# Side-chain variation in a minibinder against thymidylate kinase

The target was thymidylate kinase from Alphaproteobacteria.

Target sequence: MKKFITFEGGEGSGKTTQCKLLSNSLLKINEENMLTREPGGTVFSEKIRKILVNNSQLDLTVDSEILLIYAARHDHLKKVIIPSLRKKTVICDRFIHSTFAYQSSSKNFLTKLKFIHKNFAFNLMPDITIYLDIKPELGIERSLNHKKVETKFENKNILFHKQIRRNFINLEKKSKKIFKINGEKSEKKIHTQIVDIINSKHYFKKLLPYAL

Starting binder sequence: MWSDEDRRELLGLKIALFILLKHGGHLGDPEAEREVERMIRRYRPIYPEAVDTAERIIEALRQ

The two are predicted to dock like this:
């Protein structure tokens, strides 16, 4: 199986840009690769994404969110990611570590997640995970196109995003396969760090050049 | 230790996911829709909460 590389981080952390830059570095050494994201990547998974991202009317429990995520993840893994990994490196924007960060308030979470991931996600883990760390205030600002927001609801949104950041940092502390990068630096500096980390793992026959 | 309630919960999650995947794997296929209805009838007496959750998700997917 080729390499499975995932990107994680809160809203506005620059994952999309950095996924593209890494893809370009791989292409410069003729390493075929695929960019994808979760939830999504198939017709069914994109429908589920709409429910999870845009749905304020369903009042979903965390367990319902986990079920939706894993239905999407199973379909995406079976139809897209696993077949692609036989032939090419896959770069995926969000995967299991997003579920750890966003849905960990579920009762018996670790037990339920291990059960579901084994049974419905082929027990597949990334070879490496890049975590782009930014202050939640900056991520929200990037998402709102720099409009100032000073409402009570914005303060609650900040507390949620601070908790998500703490969850990602705790995951990084517990894993030698998760690499935290300061996402507040320039695109070029972040990209060079990512390439340097990946080159240090000796995954490919040639060292990756920088795309910038 | 795993209680009988914990084991029942995990099996319910498994059934809910099987129902969702049958629905989503064959969107718009009448035979898949009939199989989903058969699964719902079979498992509702055994795992009513799991079946209810799967049905709510299927309804949301139809919107």
């Amino acid at each position: 199986m080729k390499k499975f590389i995932t990107f994680e981080g809160g809203e506005g952390s620059g994952k999309t840009t950095q996924c593209k830059l890494l893809s370009n570095s791989l292409l410069k050494i003729n390493e075929e690769n695929m960019l994808t994201r979760e939830p999504g990547g198939t017709v069914f998974s994109e429908k589920i994404r709409k429910i999870l991202v845009n749905n304020s009317q369903l009042d979903l429990t965390v367990d319902s969110e986990i079920l939706l995520i894993y239905a999407a993840r199973h379909d995406h893994l079976k139809k897209v990611i696993i077949p692609s990994l036989r032939k090419k490196t896959v770069i995926c924007d969000r995967f299991i570590h997003s579920t750890f960060a966003y849905q960990s308030s579920s009762k018996n979470f670790l037990t339920k997640l291990k059960f579901i991931h084994k049974n419905f996600a082929f027990n597949l883990m990334p070879d490496i995970t890049i975590y782009l760390d930014i202050k939640p205030e900056l991520g929200i600002e990037r998402s709102l196109n720099h409009k100032k927001v000073e409402t009570k609801f914005e303060n609650k949104n900040i507390l949620f995003h601070k908790q998500i950041r703490r969850n990602f940092i705790n995951l990084e502390k517990k894993s030698k396969k998760i690499f935290k990068i300061n996402g507040e630096k320039s695109e070029k500096k972040i990209h060079t760090q990512i390439v340097d980390i990946i080159n240090s793992k000796h995954y490919f026959k040639k060292l990756l050049p920088y795309a910038l | 230790m795993w209680s009988d309630e914990d084991r029942r919960e995990l099996l319910g999650l498994k059934i809910a996911l099987f129902i969702l995947l049958k629905h989503g794997g064959h969107l718009g296929d009448p035979e898949a829709e009939r199989e989903v209805e058969r699964m719902i009838r079979r498992y509702r007496p055994i795992y009513p909460e799991a079946v209810d959750t799967a049905e709510r998700i299927i309804e949301a997917l139809r919107q």

All structures and binding effects described here were predicted by computation rather than measured.

## The early turns of helix 1

Trial 1 made the mutation D6E in the starting binder, the first template (the best design so far). Binder Asp6 had only grazed target Asn108. With D6E present, the binder's hold was predicted to tighten greatly. Glu6 still only grazed Asn108, but binder Trp2 gained packing against target Phe115. Glutamate favors helices more than aspartate does and may have steadied this end of the binder. D6E entered the template.

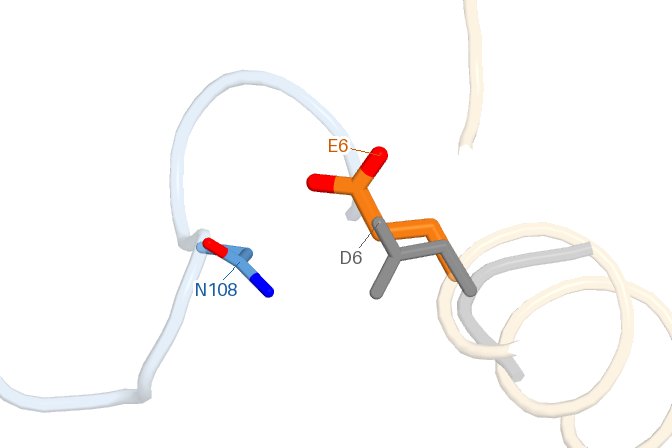
D6E beside target Asn108, with the old side chain gray, the new one orange and target residues blue. Throughout, dashed lines are the polar contacts of just the one model drawn; the text goes by what most predictions agree on, which may be fewer bonds.

In trial 2, K14T replaced a lysine that lay against target Phe115 and Phe120. Carrying it, the binder formed a far weaker predicted interaction than the template did. No reliable bound arrangement emerged, but short, branched threonine probably could not cover the aromatic rings as lysine's long hydrocarbon stem had. Lys14 stayed.

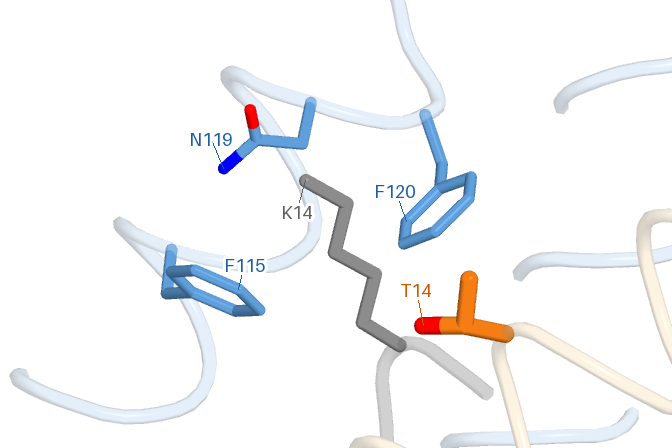
K14T with target Phe115, Asn119 and Phe120.

Trial 3 introduced L13V at a leucine touching target Leu67 and Lys112. For this binder, the mutation severely hindered modelled binding. The variant could not be placed with confidence; valine may have lacked the reach to fill the space between those target residues. Leu13 was retained.

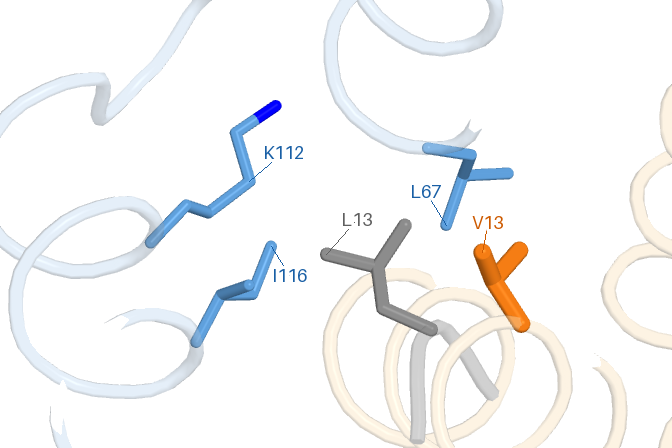
L13V laid onto the template's pose, with target Leu67, Lys112 and Ile116.

Trial 4 tested L10V, where leucine rested on target Lys112 and Phe115. In the prediction, it seemed to hurt binding badly. Val10 kept both partners and binder Glu6 gained packing with target Asn108, but binder Glu9 and Leu27 lost packing with target Lys112 and Phe44, respectively. Branching next to the backbone may have disturbed how the helix sat. The mutation was dropped.

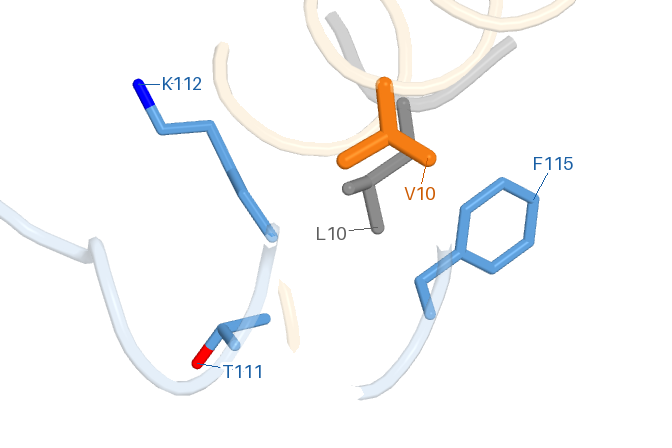
L10V with target Thr111, Lys112 and Phe115.

## The face of helix 3

Trial 5 combined A60L and L61Y. Binder Ala60 had contacted target Leu58, while Leu61 nestled among target Phe44, Lys47, Ile48 and Ile51. With both mutations present, the computed hold loosened sharply, and no dependable pose was found. Two larger side chains may have overcrowded this patch, although neither could be blamed individually. Neither was kept.

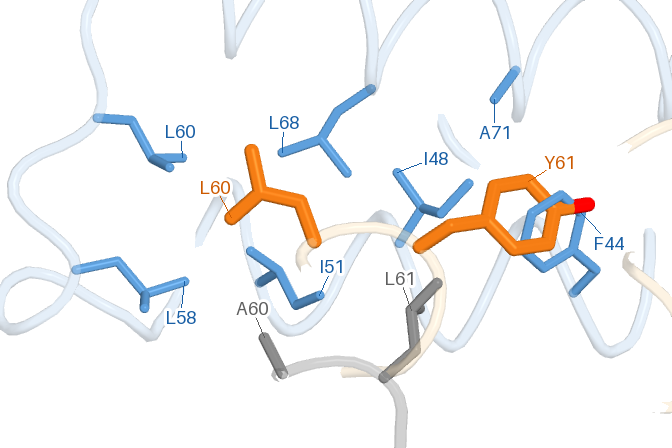
A60L and L61Y laid onto the template's pose, with target residues including Phe44, Ile48, Ile51 and Leu58.

In trial 6, T53Y replaced a threonine that brushed target Ser64 and Leu67. The resulting interaction was predicted to be much weaker than the template's. Its geometry was uncertain, but threonine's light contact apparently did not mean there was room for an aromatic ring. Thr53 remained.

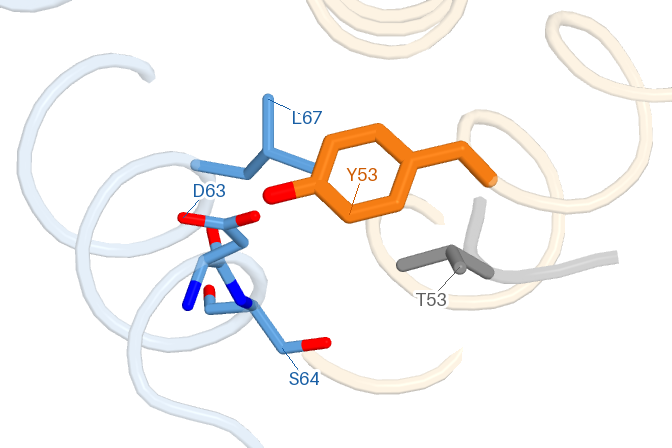
T53Y laid onto the template's pose, with target Asp63, Ser64 and Leu67.

Trial 7 made I57W at an isoleucine packed against target Leu68. The mutation greatly hindered predicted binding and left no convincing complex. Both side chains are hydrophobic, so tryptophan's size and flat shape were the likelier difficulty. The template kept Ile57.

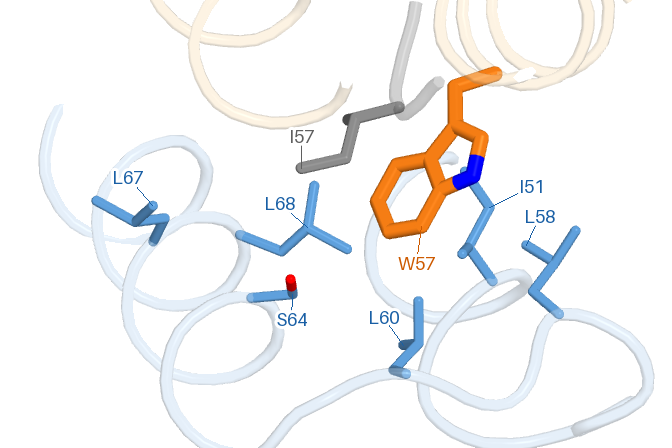
I57W with target residues including Ile51, Ser64, Leu67 and Leu68.

## Along helix 1 and into the loop

Trial 8 placed L13P at the leucine contacting target Leu67 and Lys112. It appeared to do great harm to computed binding, and no trustworthy pose resulted. Proline lacks both leucine's reach and the backbone hydrogen used in helical hydrogen bonds, so packing and helix may both have suffered. It was discarded.

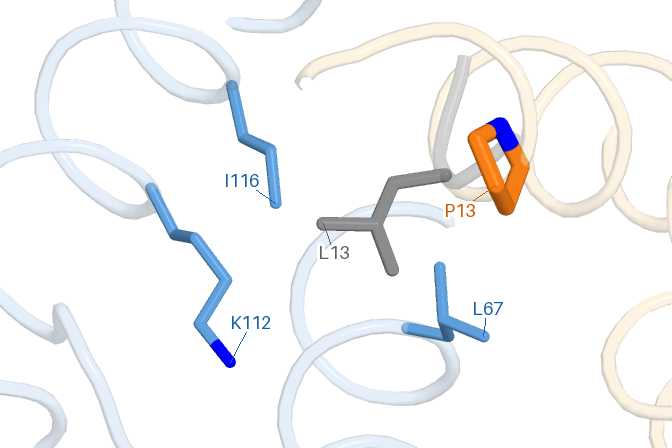
L13P laid onto the template's pose, with target Leu67, Lys112 and Ile116.

In trial 9, L21R changed a leucine seated against target Ala71, His74 and Phe120. With arginine present, the hold was expected to loosen drastically. The binder could not be positioned reliably, plausibly because a long, charged side chain did not suit this largely nonpolar site. Leu21 stayed.

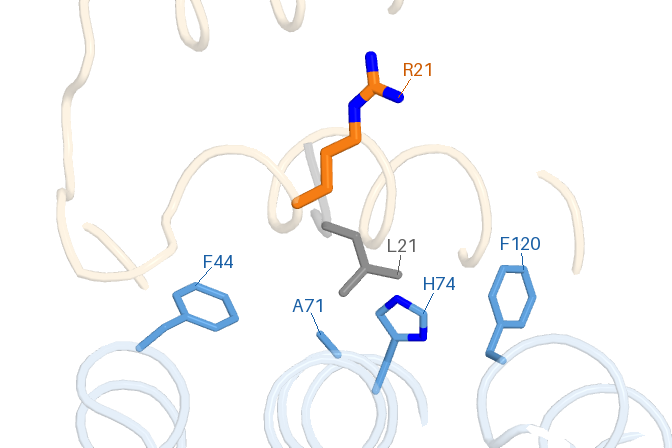
L21R with target Phe44, Ala71, His74 and Phe120.

Trial 10 introduced L20I, where leucine leaned on target Ala71. Carrying it, the binder formed a far stronger predicted interaction than the template did. Ile20 only skimmed target Phe44, Leu67 and Ala71. Meanwhile, target Lys47 gained a backbone hydrogen bond with binder Leu61 and lost packing with binder Leu27. Ile20's own contacts did not explain the gain, though its shape may have let the helices settle differently. L20I joined D6E in the template.

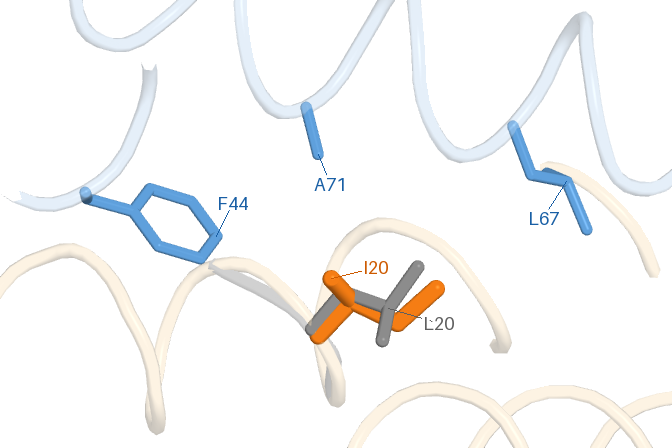
L20I with target Phe44, Leu67 and Ala71.

Trial 11 paired L10R with L27K. Binder Leu10 had touched target Thr111, Lys112 and Phe115, and Leu27, in the loop, had touched target Phe44. The pair hindered modelled binding. Arg10 hydrogen-bonded to Thr111 and still packed there and on Phe115, but left Lys112. Lys27 left Phe44 and lay near positively charged target Lys47. Binder Ala60 gained contact with target Ile51, while binder Leu17 lost target Ile116. Lost packing and charge repulsion probably outweighed the gains, and neither mutation was carried forward.

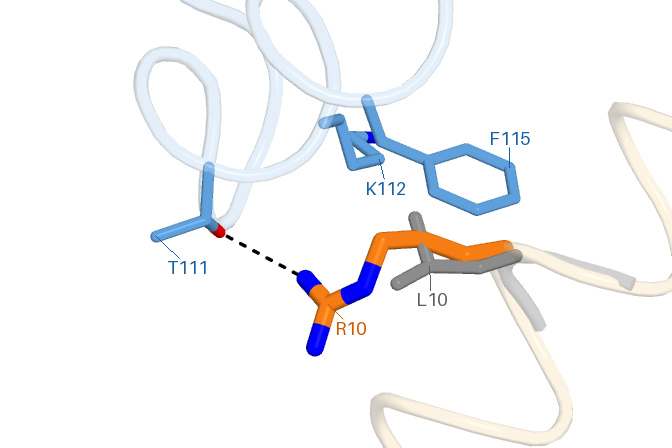
L10R with target Thr111, Lys112 and Phe115.

Trial 12 tested L17Y at a leucine surrounded by target Leu67, Tyr70, Ala71, Ile116 and Phe120. It seemed to hurt predicted binding severely. No credible bound structure was obtained; such an enclosed site probably had little room for tyrosine's ring and polar hydroxyl. Leu17 was retained.

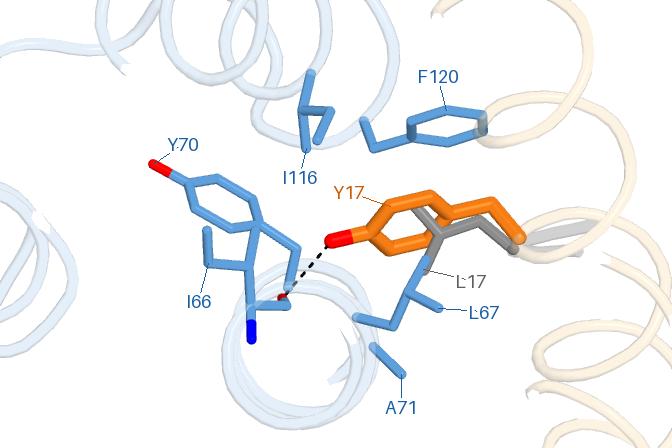
L17Y with target Ile66, Leu67, Tyr70, Ala71, Ile116 and Phe120.

Trial 13 combined F18Q and G25E. Binder Phe18 had rested on target Phe120, and Gly25 had scarcely reached target Asp75 and Lys79. With both mutations present, the predicted hold tightened. Gln18 preserved the Phe120 contact and Glu25 formed a backbone hydrogen bond with Lys79, although binder Leu17 lost target Ile116. The new bond may have secured the end of helix 1, but the mutations' contributions could not be separated. Both entered the template.

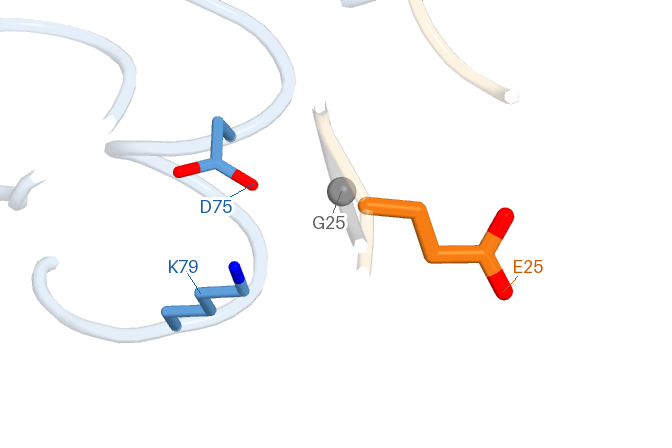
G25E with target Asp75 and Lys79.

## The patches around target Phe44 and Lys112

In trial 14, L61W replaced the leucine that packed among target Phe44, Lys47, Ile48 and Ile51 and shared a backbone hydrogen bond with Lys47. The modelled interaction was far weaker than the template's. Trp61 kept the hydrophobic partners but lost Lys47 entirely, and binder Ala16, Glu25 and Leu27 lost their respective links to target Leu67, Lys79 and Phe44. The bulky ring probably shifted the binder. Leu61 stayed.

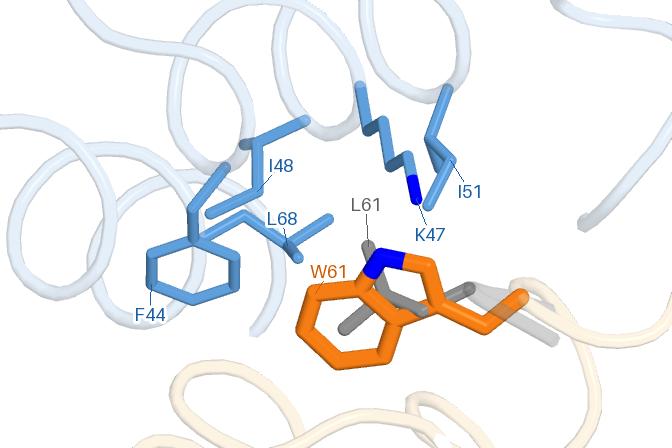
L61W with target Phe44, Lys47, Ile48, Ile51 and Leu68.

Trial 15 paired L10D, at the leucine touching target Thr111, Lys112 and Phe115, with L27A, at the leucine touching target Phe44. Together they hindered predicted binding. Asp10 retained only Phe115, Ala27 made no lasting contact, and binder Leu61 lost target Ile48. Binder Glu25 exchanged its hydrogen bond with target Lys79 for one with His74, approaching negatively charged Asp75. Reduced hydrophobic coverage was a likely cause, though each mutation's share was unknown. Both were dropped.

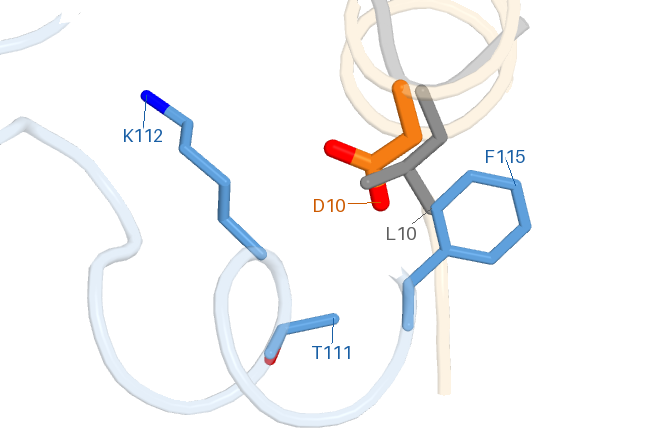
L10D with target Thr111, Lys112 and Phe115.

Trial 16 made L13R, where leucine now contacted target Leu67, Lys112 and Ile116. It appeared to damage computed binding heavily. Arg13 formed a salt bridge with target Asp63 but gave up the leucine's packing and approached the positive charge of Lys112. Binder Leu10 and Lys14 also lost target Thr111 and Phe115, respectively. The salt bridge apparently could not replace a close nonpolar fit, and Leu13 remained.

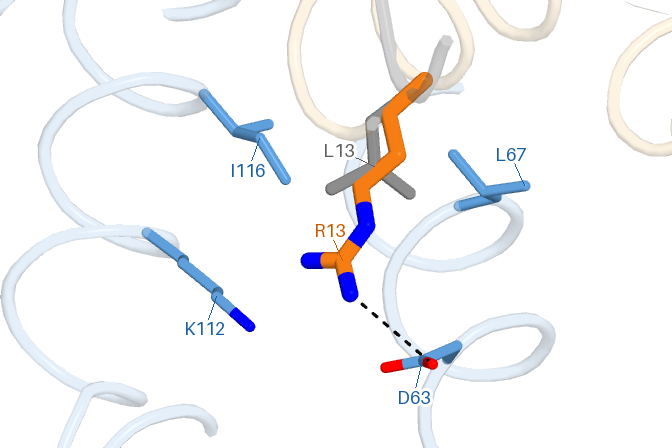
L13R with target Asp63, Leu67, Lys112 and Ile116.

## The C-terminal turns of helix 1

In trial 17, L21V shortened the side chain touching target Ala71, His74 and Phe120. With valine present, the hold was predicted to stay about the same. Val21 lost only Phe120. Binder Leu17 and Ile20 gained packing with target Ile116 and Ala71, respectively, and binder Gly24 made a backbone hydrogen bond with target Lys79. These adjustments may have offset the loss. The template was unchanged.

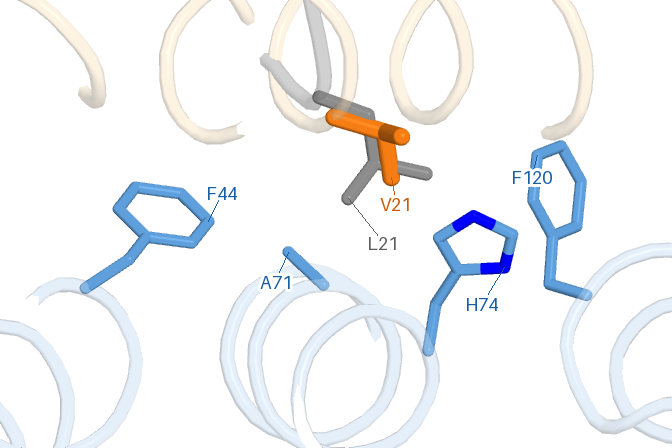
L21V with target Phe44, Ala71, His74 and Phe120.

Trial 18 introduced G24V at a glycine in faint contact with target Phe44, Asp75 and Lys79. Carrying it, the binder formed a much weaker predicted interaction than the template did. Val24 packed against Phe44, and binder Ile57 against target Ser64, but binder Ala16 and Leu61 lost packing with target Leu67 and Lys47, respectively. Binder Glu25 hydrogen-bonded to target His74 instead of Lys79. The added bulk probably wedged the binder out of position. Gly24 was kept.

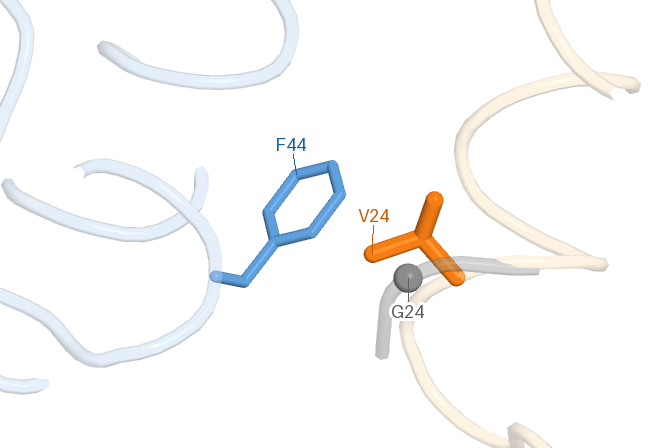
G24V with target Phe44.

## The interface as a whole

The best design overall came from trial 13. It carried D6E, F18Q, L20I and G25E and was predicted to bind far better than the starting binder.

Final binder sequence: MWSDEERRELLGLKIALQIILKHGEHLGDPEAEREVERMIRRYRPIYPEAVDTAERIIEALRQ

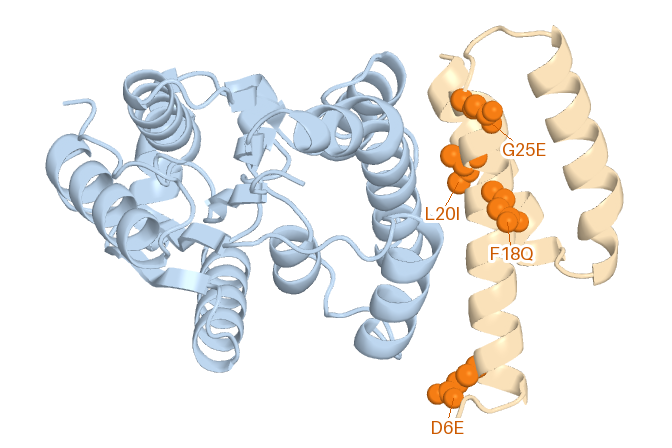
The final complex, with the target pale blue, the binder pale orange and side chains that differ from the start as orange spheres.

The predictions favored medium-sized aliphatic side chains across the interface. Binder Leu10, Leu13, Leu17 and Leu21, helped by the stem of Lys14, covered the target surface around Leu67, Ala71, Lys112, Phe115 and Phe120. Binder Ile57 met target Leu67 and Leu68, while binder Leu61 and Leu27 covered the patch around target Phe44. In the binder, the predictions also favored Glu6, Ile20, glycine at 24, and Gln18 together with Glu25. Valine was tolerated at 21.

They disfavored large aromatic rings at binder positions 17, 53, 57 and 61, short branched residues at 10, 13, 14 and 24, proline at 13, arginine at 13 or 21, and the tested paired replacements of Leu10 and Leu27. Modelled binding was best with a snug nonpolar center and new polar groups confined to the rim.